# Single swaps in a minibinder against an Acinetobacter head decoration protein

A lone lysine stood out at the binding site on this Acinetobacter head decoration protein, the only positive charge on a surface of strands and loops rich in serine, alanine, glutamine and valine.

Target sequence: MVQTVTDSHSAVTDVIAWEVEGNHRPSRKNVTIAASQSLVNGQVIAFDGSGNVIKFSVQATNAAAGIYIGDPVVTGSGQTAQGVVIARDARFAEGKLAYASGVTAGEKTNAVTALAALNILPVRSA

Starting minibinder, 74 residues: SSSDEKNRKMIEEMKELVKENQNFDPKLKKKLIEFLDKLLKSGKIPKEDVLREIEKKVEDPDARQMLTLYVKQN

In silico complex, binder last:
């Protein structure tokens, strides 16, 4: 596995068990993180109406759309940041995803179903 | 003085962060705003005091994480 110099690659193996190989990183998407967000490695995310990343949560009605990878990040009021998410064609370690507070087991199941539609599927963590 | 003013501004910015956040429910937002206002009133303004109060009094793990990261970033 070839590691690039970006910080996002150093976090991948904690959560992402497998992704499509290639120099262009086919499973990954460069994203803009919306203002006033806090994300950690493995955070389940959604896109807001502007296409910016927010934490998947019960208050945000947007479907789960990917997994944030990288160092913990916080964005200020009116401030965005750049980041990387797994957006398709990957495998994640079961039990290693981060969810917003208050996300129920049923909502986690819905999130996993939505990720599965993007070919982002759980594998058993060893 | 100048350090106190900077830190008070940081706490006011944290209130805006809480208000703008798309993930916290209204009850949590109200509690967080009350917590931040108490910090301003009590004079617990130095970053170390703010971090200690967040760890002790902010029960929601997401809120605790966000506020802690923000303080450390600023």

All structures and binding effects described here were predicted, and none was measured.

In the starting model, binder L17 and E20 on helix 1 lay against target S36 and the G76 to G78 loop, while binder N23 reached target Q37, K55 and S57. On helix 4, binder D62 formed a salt bridge with target K55, M66 rested on target S38, and L69 covered target P72 and V74. Each step made one swap in the binder and was compared with the running best.

## 1. Q73->K

The swap Q73->K, near the end of helix 4, improved the modelled interface. The glutamine had only grazed target V74, whereas the lysine lay against it and hydrogen-bonded to its backbone. Lysine's long hydrocarbon stem and terminal amine probably suited a strand offering both a nonpolar side chain and a backbone carbonyl. Binder Q22 also gained a hydrogen bond to target D48. K73 was carried forward.

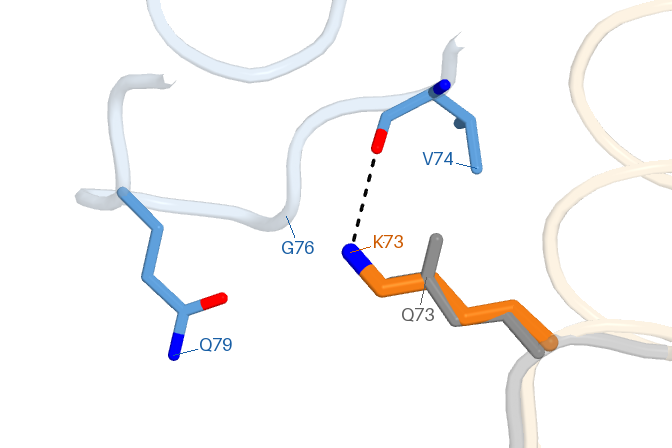
Q73->K beside target V74, G76 and Q79, with the old side chain gray, the new one orange and target residues blue. Here and below, any dashes link polar atoms that lie close in one sampled model; the text goes by what most predictions agree on, which may be fewer bonds.

## 2. D25->E

With D25->E, in a binder loop, predicted binding was essentially unchanged, and the swap was not kept. Both acids merely brushed target Q59, so the extra methylene found no new partner.

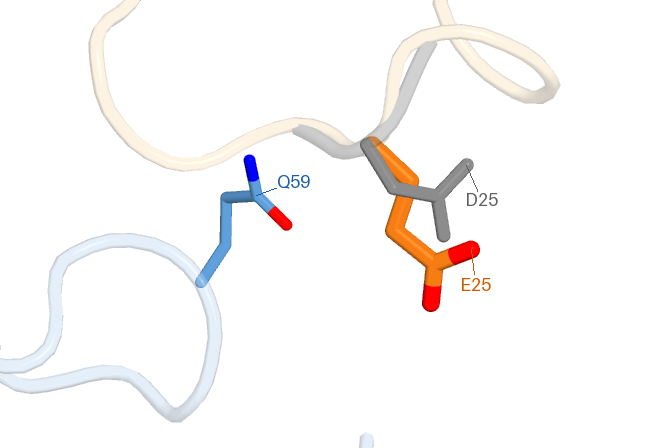
D25->E near target Q59.

## 3. N23->E

The loop swap N23->E gave a far poorer predicted binder and was discarded. The asparagine had hydrogen-bonded to target Q37, S57 and the K55 backbone. Glutamate traded these bonds for a salt bridge with K55 and contact with target A100, and binder Q22 and D60 lost their hydrogen bonds to the target. A charge pair apparently could not replace a compact amide able both to donate and to accept.

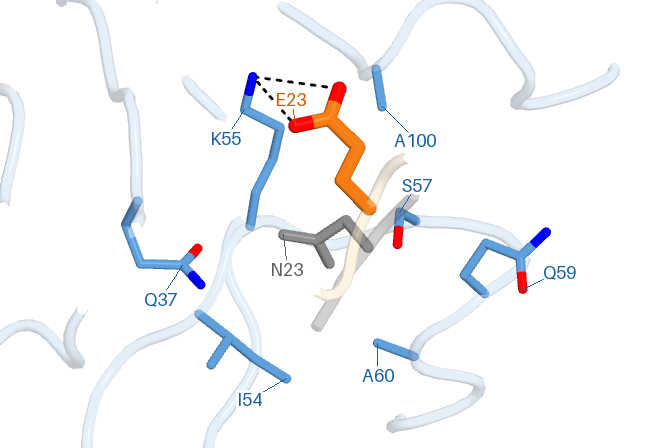
N23->E among target Q37, K55, S57 and A100.

## 4. K6->R

K6->R, on helix 1, left the design about as likely to bind, by the model. Neither side chain made lasting contact with the target, and the lysine stayed.

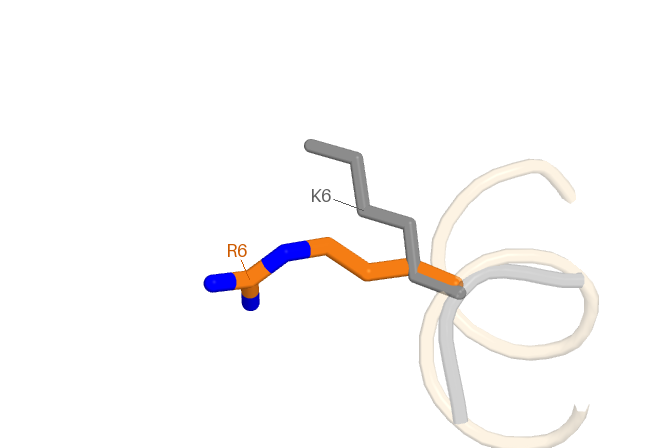
K6->R, with no target residue near enough to be drawn.

## 5. E20->N

The modelled interface deteriorated with E20->N on helix 1. The glutamate had nestled against target S36 and S77, hydrogen-bonding to both and to the G78 backbone. Asparagine kept only the bond to S77, and binder Q22 lost its bond to target D48. The shorter, neutral side chain probably could not span this cluster of donors, and E20 was retained.

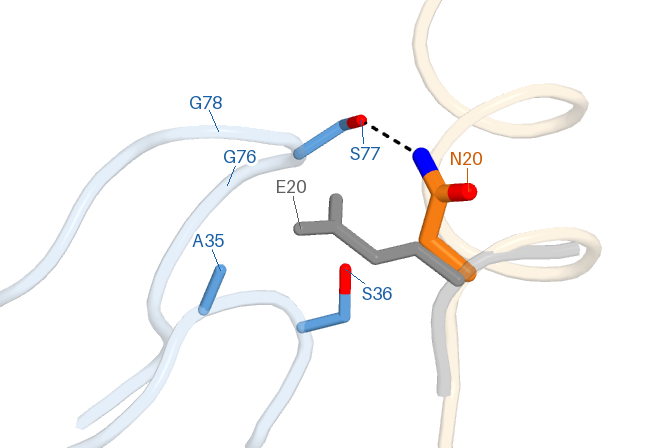
E20->N beside target S36, G76, S77 and G78.

## 6. L69->D

L69->D, on helix 4, made the design much less likely to bind, by the model, and was dropped. Leucine had covered target P72 and V74, but aspartate reached only V74. Binder Q65 also came away from target S38, and binder L17 from target S77. Placing a carboxylate against nonpolar side chains probably cost hydration with little in return.

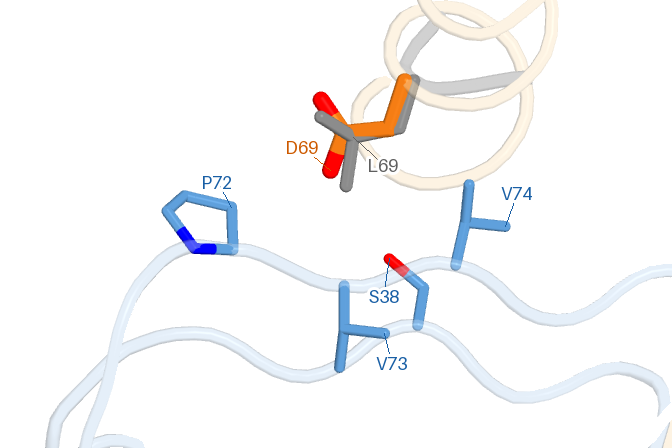
L69->D facing target S38, P72, V73 and V74.

## 7. L17->M

L17->M, on helix 1, gave a better predicted binder. Methionine touched the same target residues as leucine, namely S36, G76 and S77. The new contacts arose elsewhere: binder E13 hydrogen-bonded to the target S77 backbone, binder Q22 settled against target D48, and binder M66 reached target S36. The flexible, unbranched chain may have let the surfaces fit more closely. M17 joined K73 in the running best.

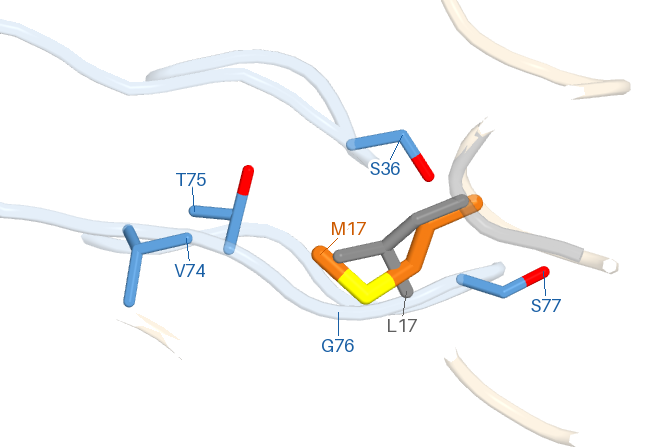
L17->M against target S36, G76 and S77.

## 8. M66->H

After M66->H on helix 4, the design was a poorer predicted binder, so methionine stayed. Histidine kept the contacts with target S36 and S38 and added Q37, while binder M17 and D62 gained backbone hydrogen bonds. However, binder E13 and M17 lost hold of target S77, and binder Q22 lost its bond to target D48. The rigid, polar ring may have shifted how the binder sat.

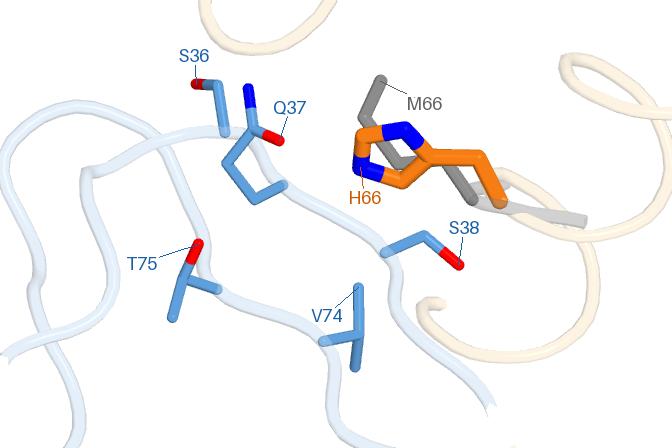
M66->H beside target S36, Q37 and S38.

## 9. D25->S

The modelled interface held steady with the loop swap D25->S, which was not adopted. Serine, like aspartate, only skimmed target Q59, suggesting that the negative charge contributed little.

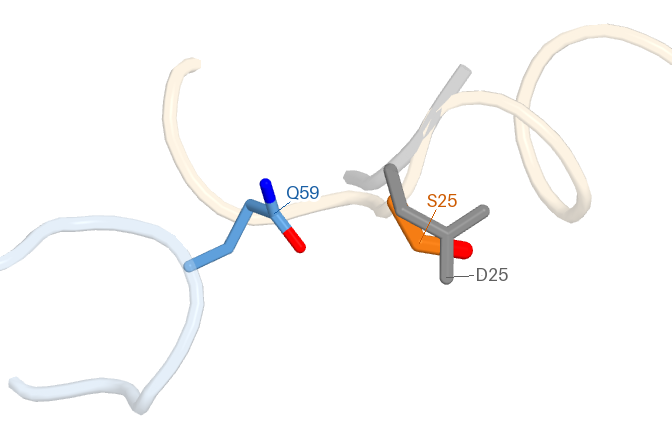
D25->S near target Q59.

## 10. Q65->L

Q65->L, on helix 4, made no appreciable difference to predicted binding and was set aside. Glutamine had hydrogen-bonded to target S38 and K55, whereas leucine made only glancing contact with target S38 and V40. Binder Q22, P61 and M66 lost some packing, and binder D62 gained a backbone hydrogen bond with target S101. The glutamine's bonds were apparently dispensable, or their loss was offset.

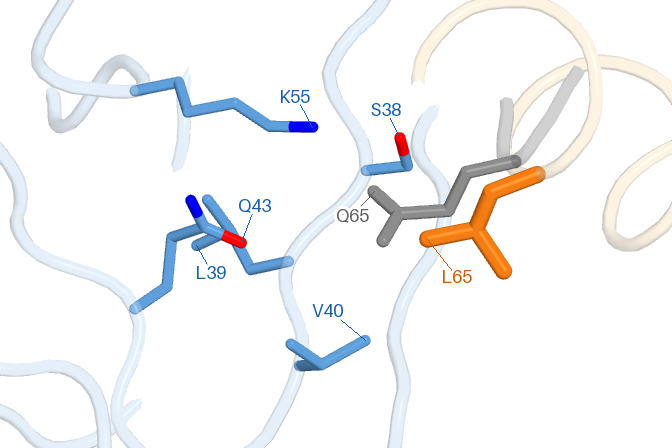
Q65->L among target S38, V40 and K55.

## 11. D25->P

The loop swap D25->P yielded a comparable predicted binder, and the running best stood. Proline rested more fully on target Q59 than aspartate had, while binder E13 lost its bond to the target S77 backbone. The loop seemed to tolerate even a ring that restricts the backbone.

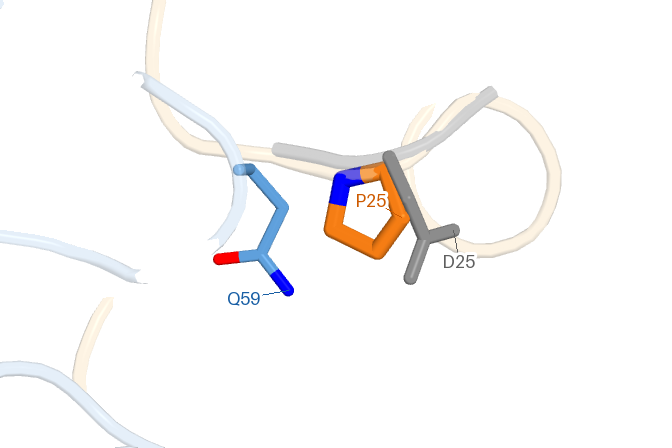
D25->P next to target Q59.

## 12. L69->T

With L69->T on helix 4, the modelled interface deteriorated sharply, and leucine was retained. Threonine, like aspartate earlier, touched target V74 but lost P72. Binder Q65 shifted its packing from target S38 to V40, and binder M17 and Q22 lost some of theirs. Because threonine is neutral, the problem common to both swaps was probably lost nonpolar coverage, beyond any effect of charge.

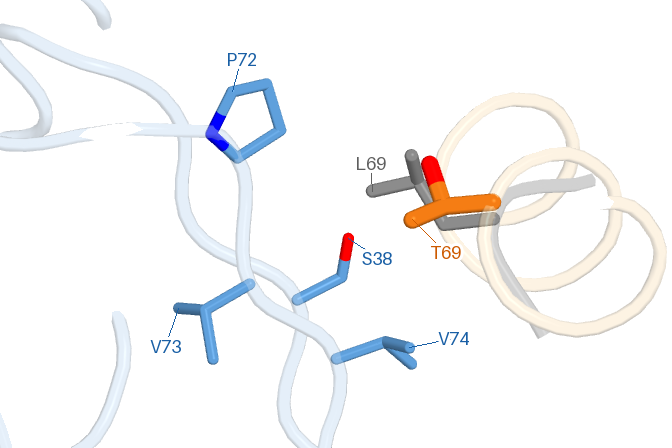
L69->T facing target S38, P72, V73 and V74.

## 13. Q22->F

By the model, the loop swap Q22->F left the design far less likely to bind, and it was rejected. Glutamine had lain against target D48 and hydrogen-bonded to it. Phenylalanine, whose ring has no donor, scarcely reached target Q59 and A60. Binder N23 also lost its bonds to target Q37 and the K55 backbone, and binder E20 its packing against target S36, suggesting that the ring disturbed the neighbouring polar network.

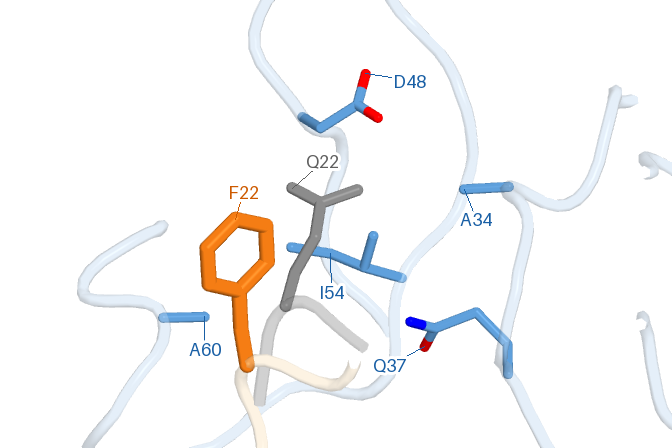
Q22->F among target Q37, D48, I54 and A60.

## 14. Q65->E

Predicted binding stayed level after Q65->E on helix 4, and the swap was not kept. Glutamate preserved the hydrogen bond and packing with target S38 and turned the bond with target K55 into a salt bridge. The cost of partly dehydrating the new charge may have cancelled the attraction.

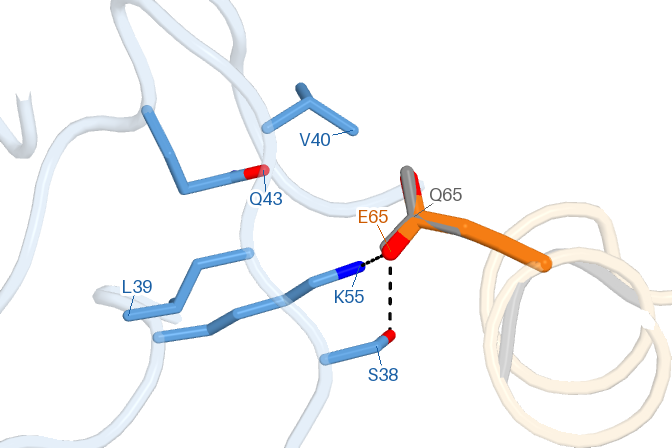
Q65->E among target S38, V40 and K55.

## 15. E13->D

E13->D, on helix 1, produced neither a better nor a poorer predicted binder, and glutamate remained. The shorter acid lost the hydrogen bond to the target S77 backbone, and binder Q22 lost its packing against target D48. Neither contact appeared to matter much.

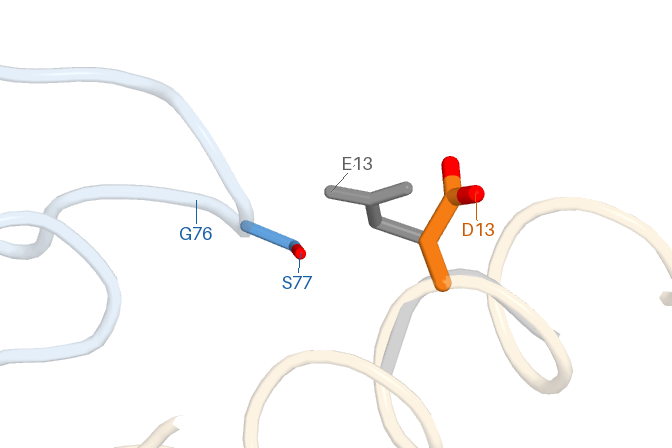
E13->D near target G76 and S77.

## 16. M66->W

A much poorer predicted binder resulted from M66->W on helix 4, and it was discarded. Tryptophan still lay on target S36 and S38, but binder M17 parted from S36 and binder Q22 from target D48. As with histidine, a rigid ring probably fitted badly where methionine could bend, and the greater bulk may explain the larger penalty.

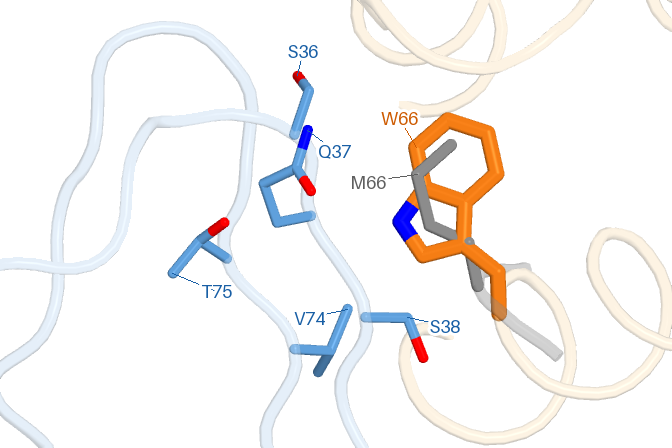
M66->W beside target S36, Q37 and S38.

## 17. E16->R

The charge reversal E16->R, on helix 1, left the modelled interface much as it was and was not adopted. Both side chains sat at the fringe of target S77, where charge seemed unimportant.

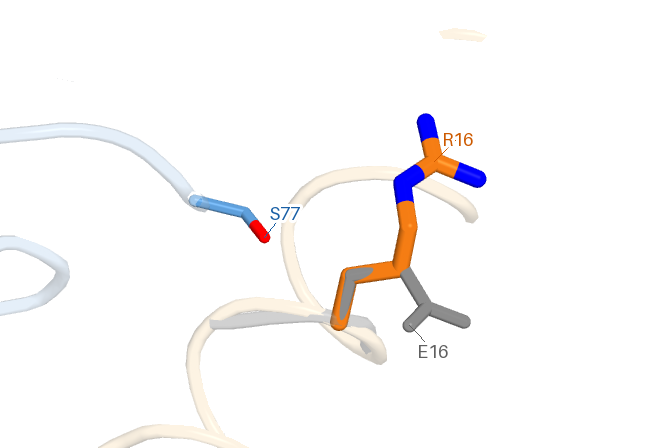
E16->R near target S77.

## 18. D60->N

With D60->N, in the loop before helix 4, the design was about equally likely to bind, by the model. Asparagine kept the hydrogen bond to target S101, whose hydroxyl can pair with either an acid or an amide. The running best was unchanged.

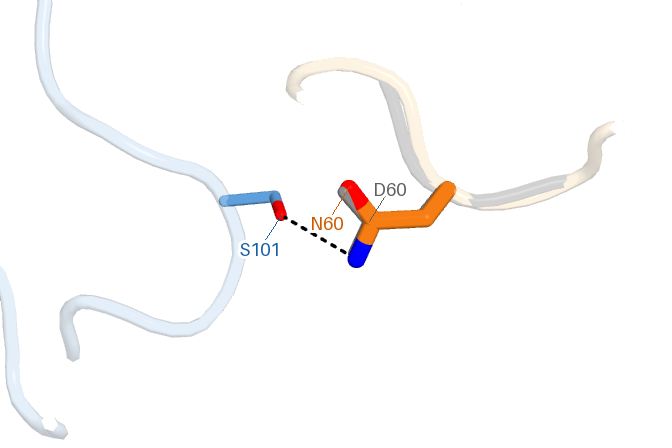
D60->N next to target S101.

## 19. D60->V

D60->V, at the same loop position, had little effect on predicted binding and was not kept. Valine gave up the hydrogen bond and only brushed target S101. Binder D62 gained a backbone bond with that serine, while binder Q22, P61 and M66 lost some packing. A polar side chain thus seemed optional here.

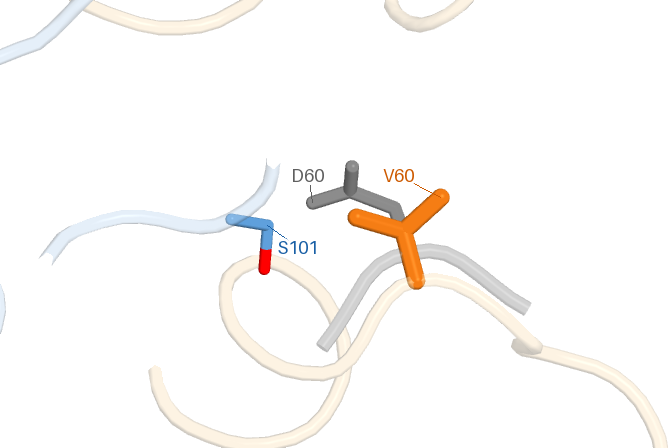
D60->V next to target S101.

## The final design

The best design overall carried Q73->K + L17->M. It was a far better predicted binder than the start, and its interface was modelled with confidence.

Final sequence: SSSDEKNRKMIEEMKEMVKENQNFDPKLKKKLIEFLDKLLKSGKIPKEDVLREIEKKVEDPDARQMLTLYVKKN

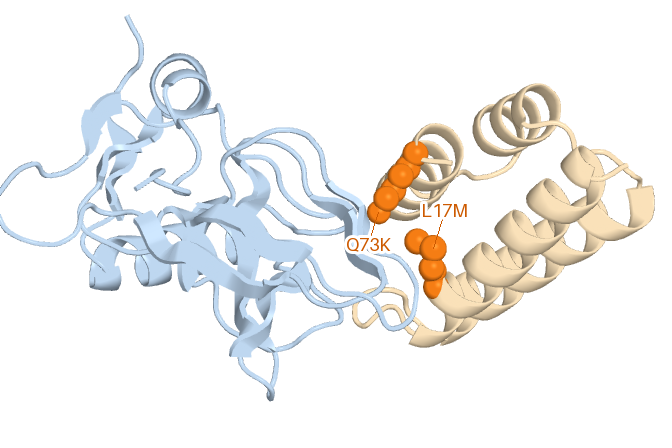
The whole final complex, with the target pale blue, the binder pale orange and the side chains from Q73->K + L17->M as orange spheres.

## What the target favored

On binder helix 4, the predictions favored leucine at 69 to cover target P72 and V74, lysine at 73 to engage V74 and its backbone, and flexible methionine at 66 over target S36 and S38. On helix 1, they preferred methionine at 17 and glutamate at 20, both against target S36 and the loop around S77. In the following binder loop they favored amides, with Q22 facing target D48 and N23 linking target Q37, K55 and S57. Binder D62 kept its salt bridge with target K55 but was never swapped, so its importance remained untested.

The changes to avoid, by the model, were small polar residues at binder position 69, rings at 66 or 22, an acid at 23 and a shorter, neutral side chain at 20. Binder positions 6, 13, 16, 25, 60 and 65 tolerated the swaps tried without benefiting from them. New salt bridges to the target's K55 brought no predicted gain, which suggested that this site rewarded close fit and well-placed hydrogen bonds more than added charge pairs.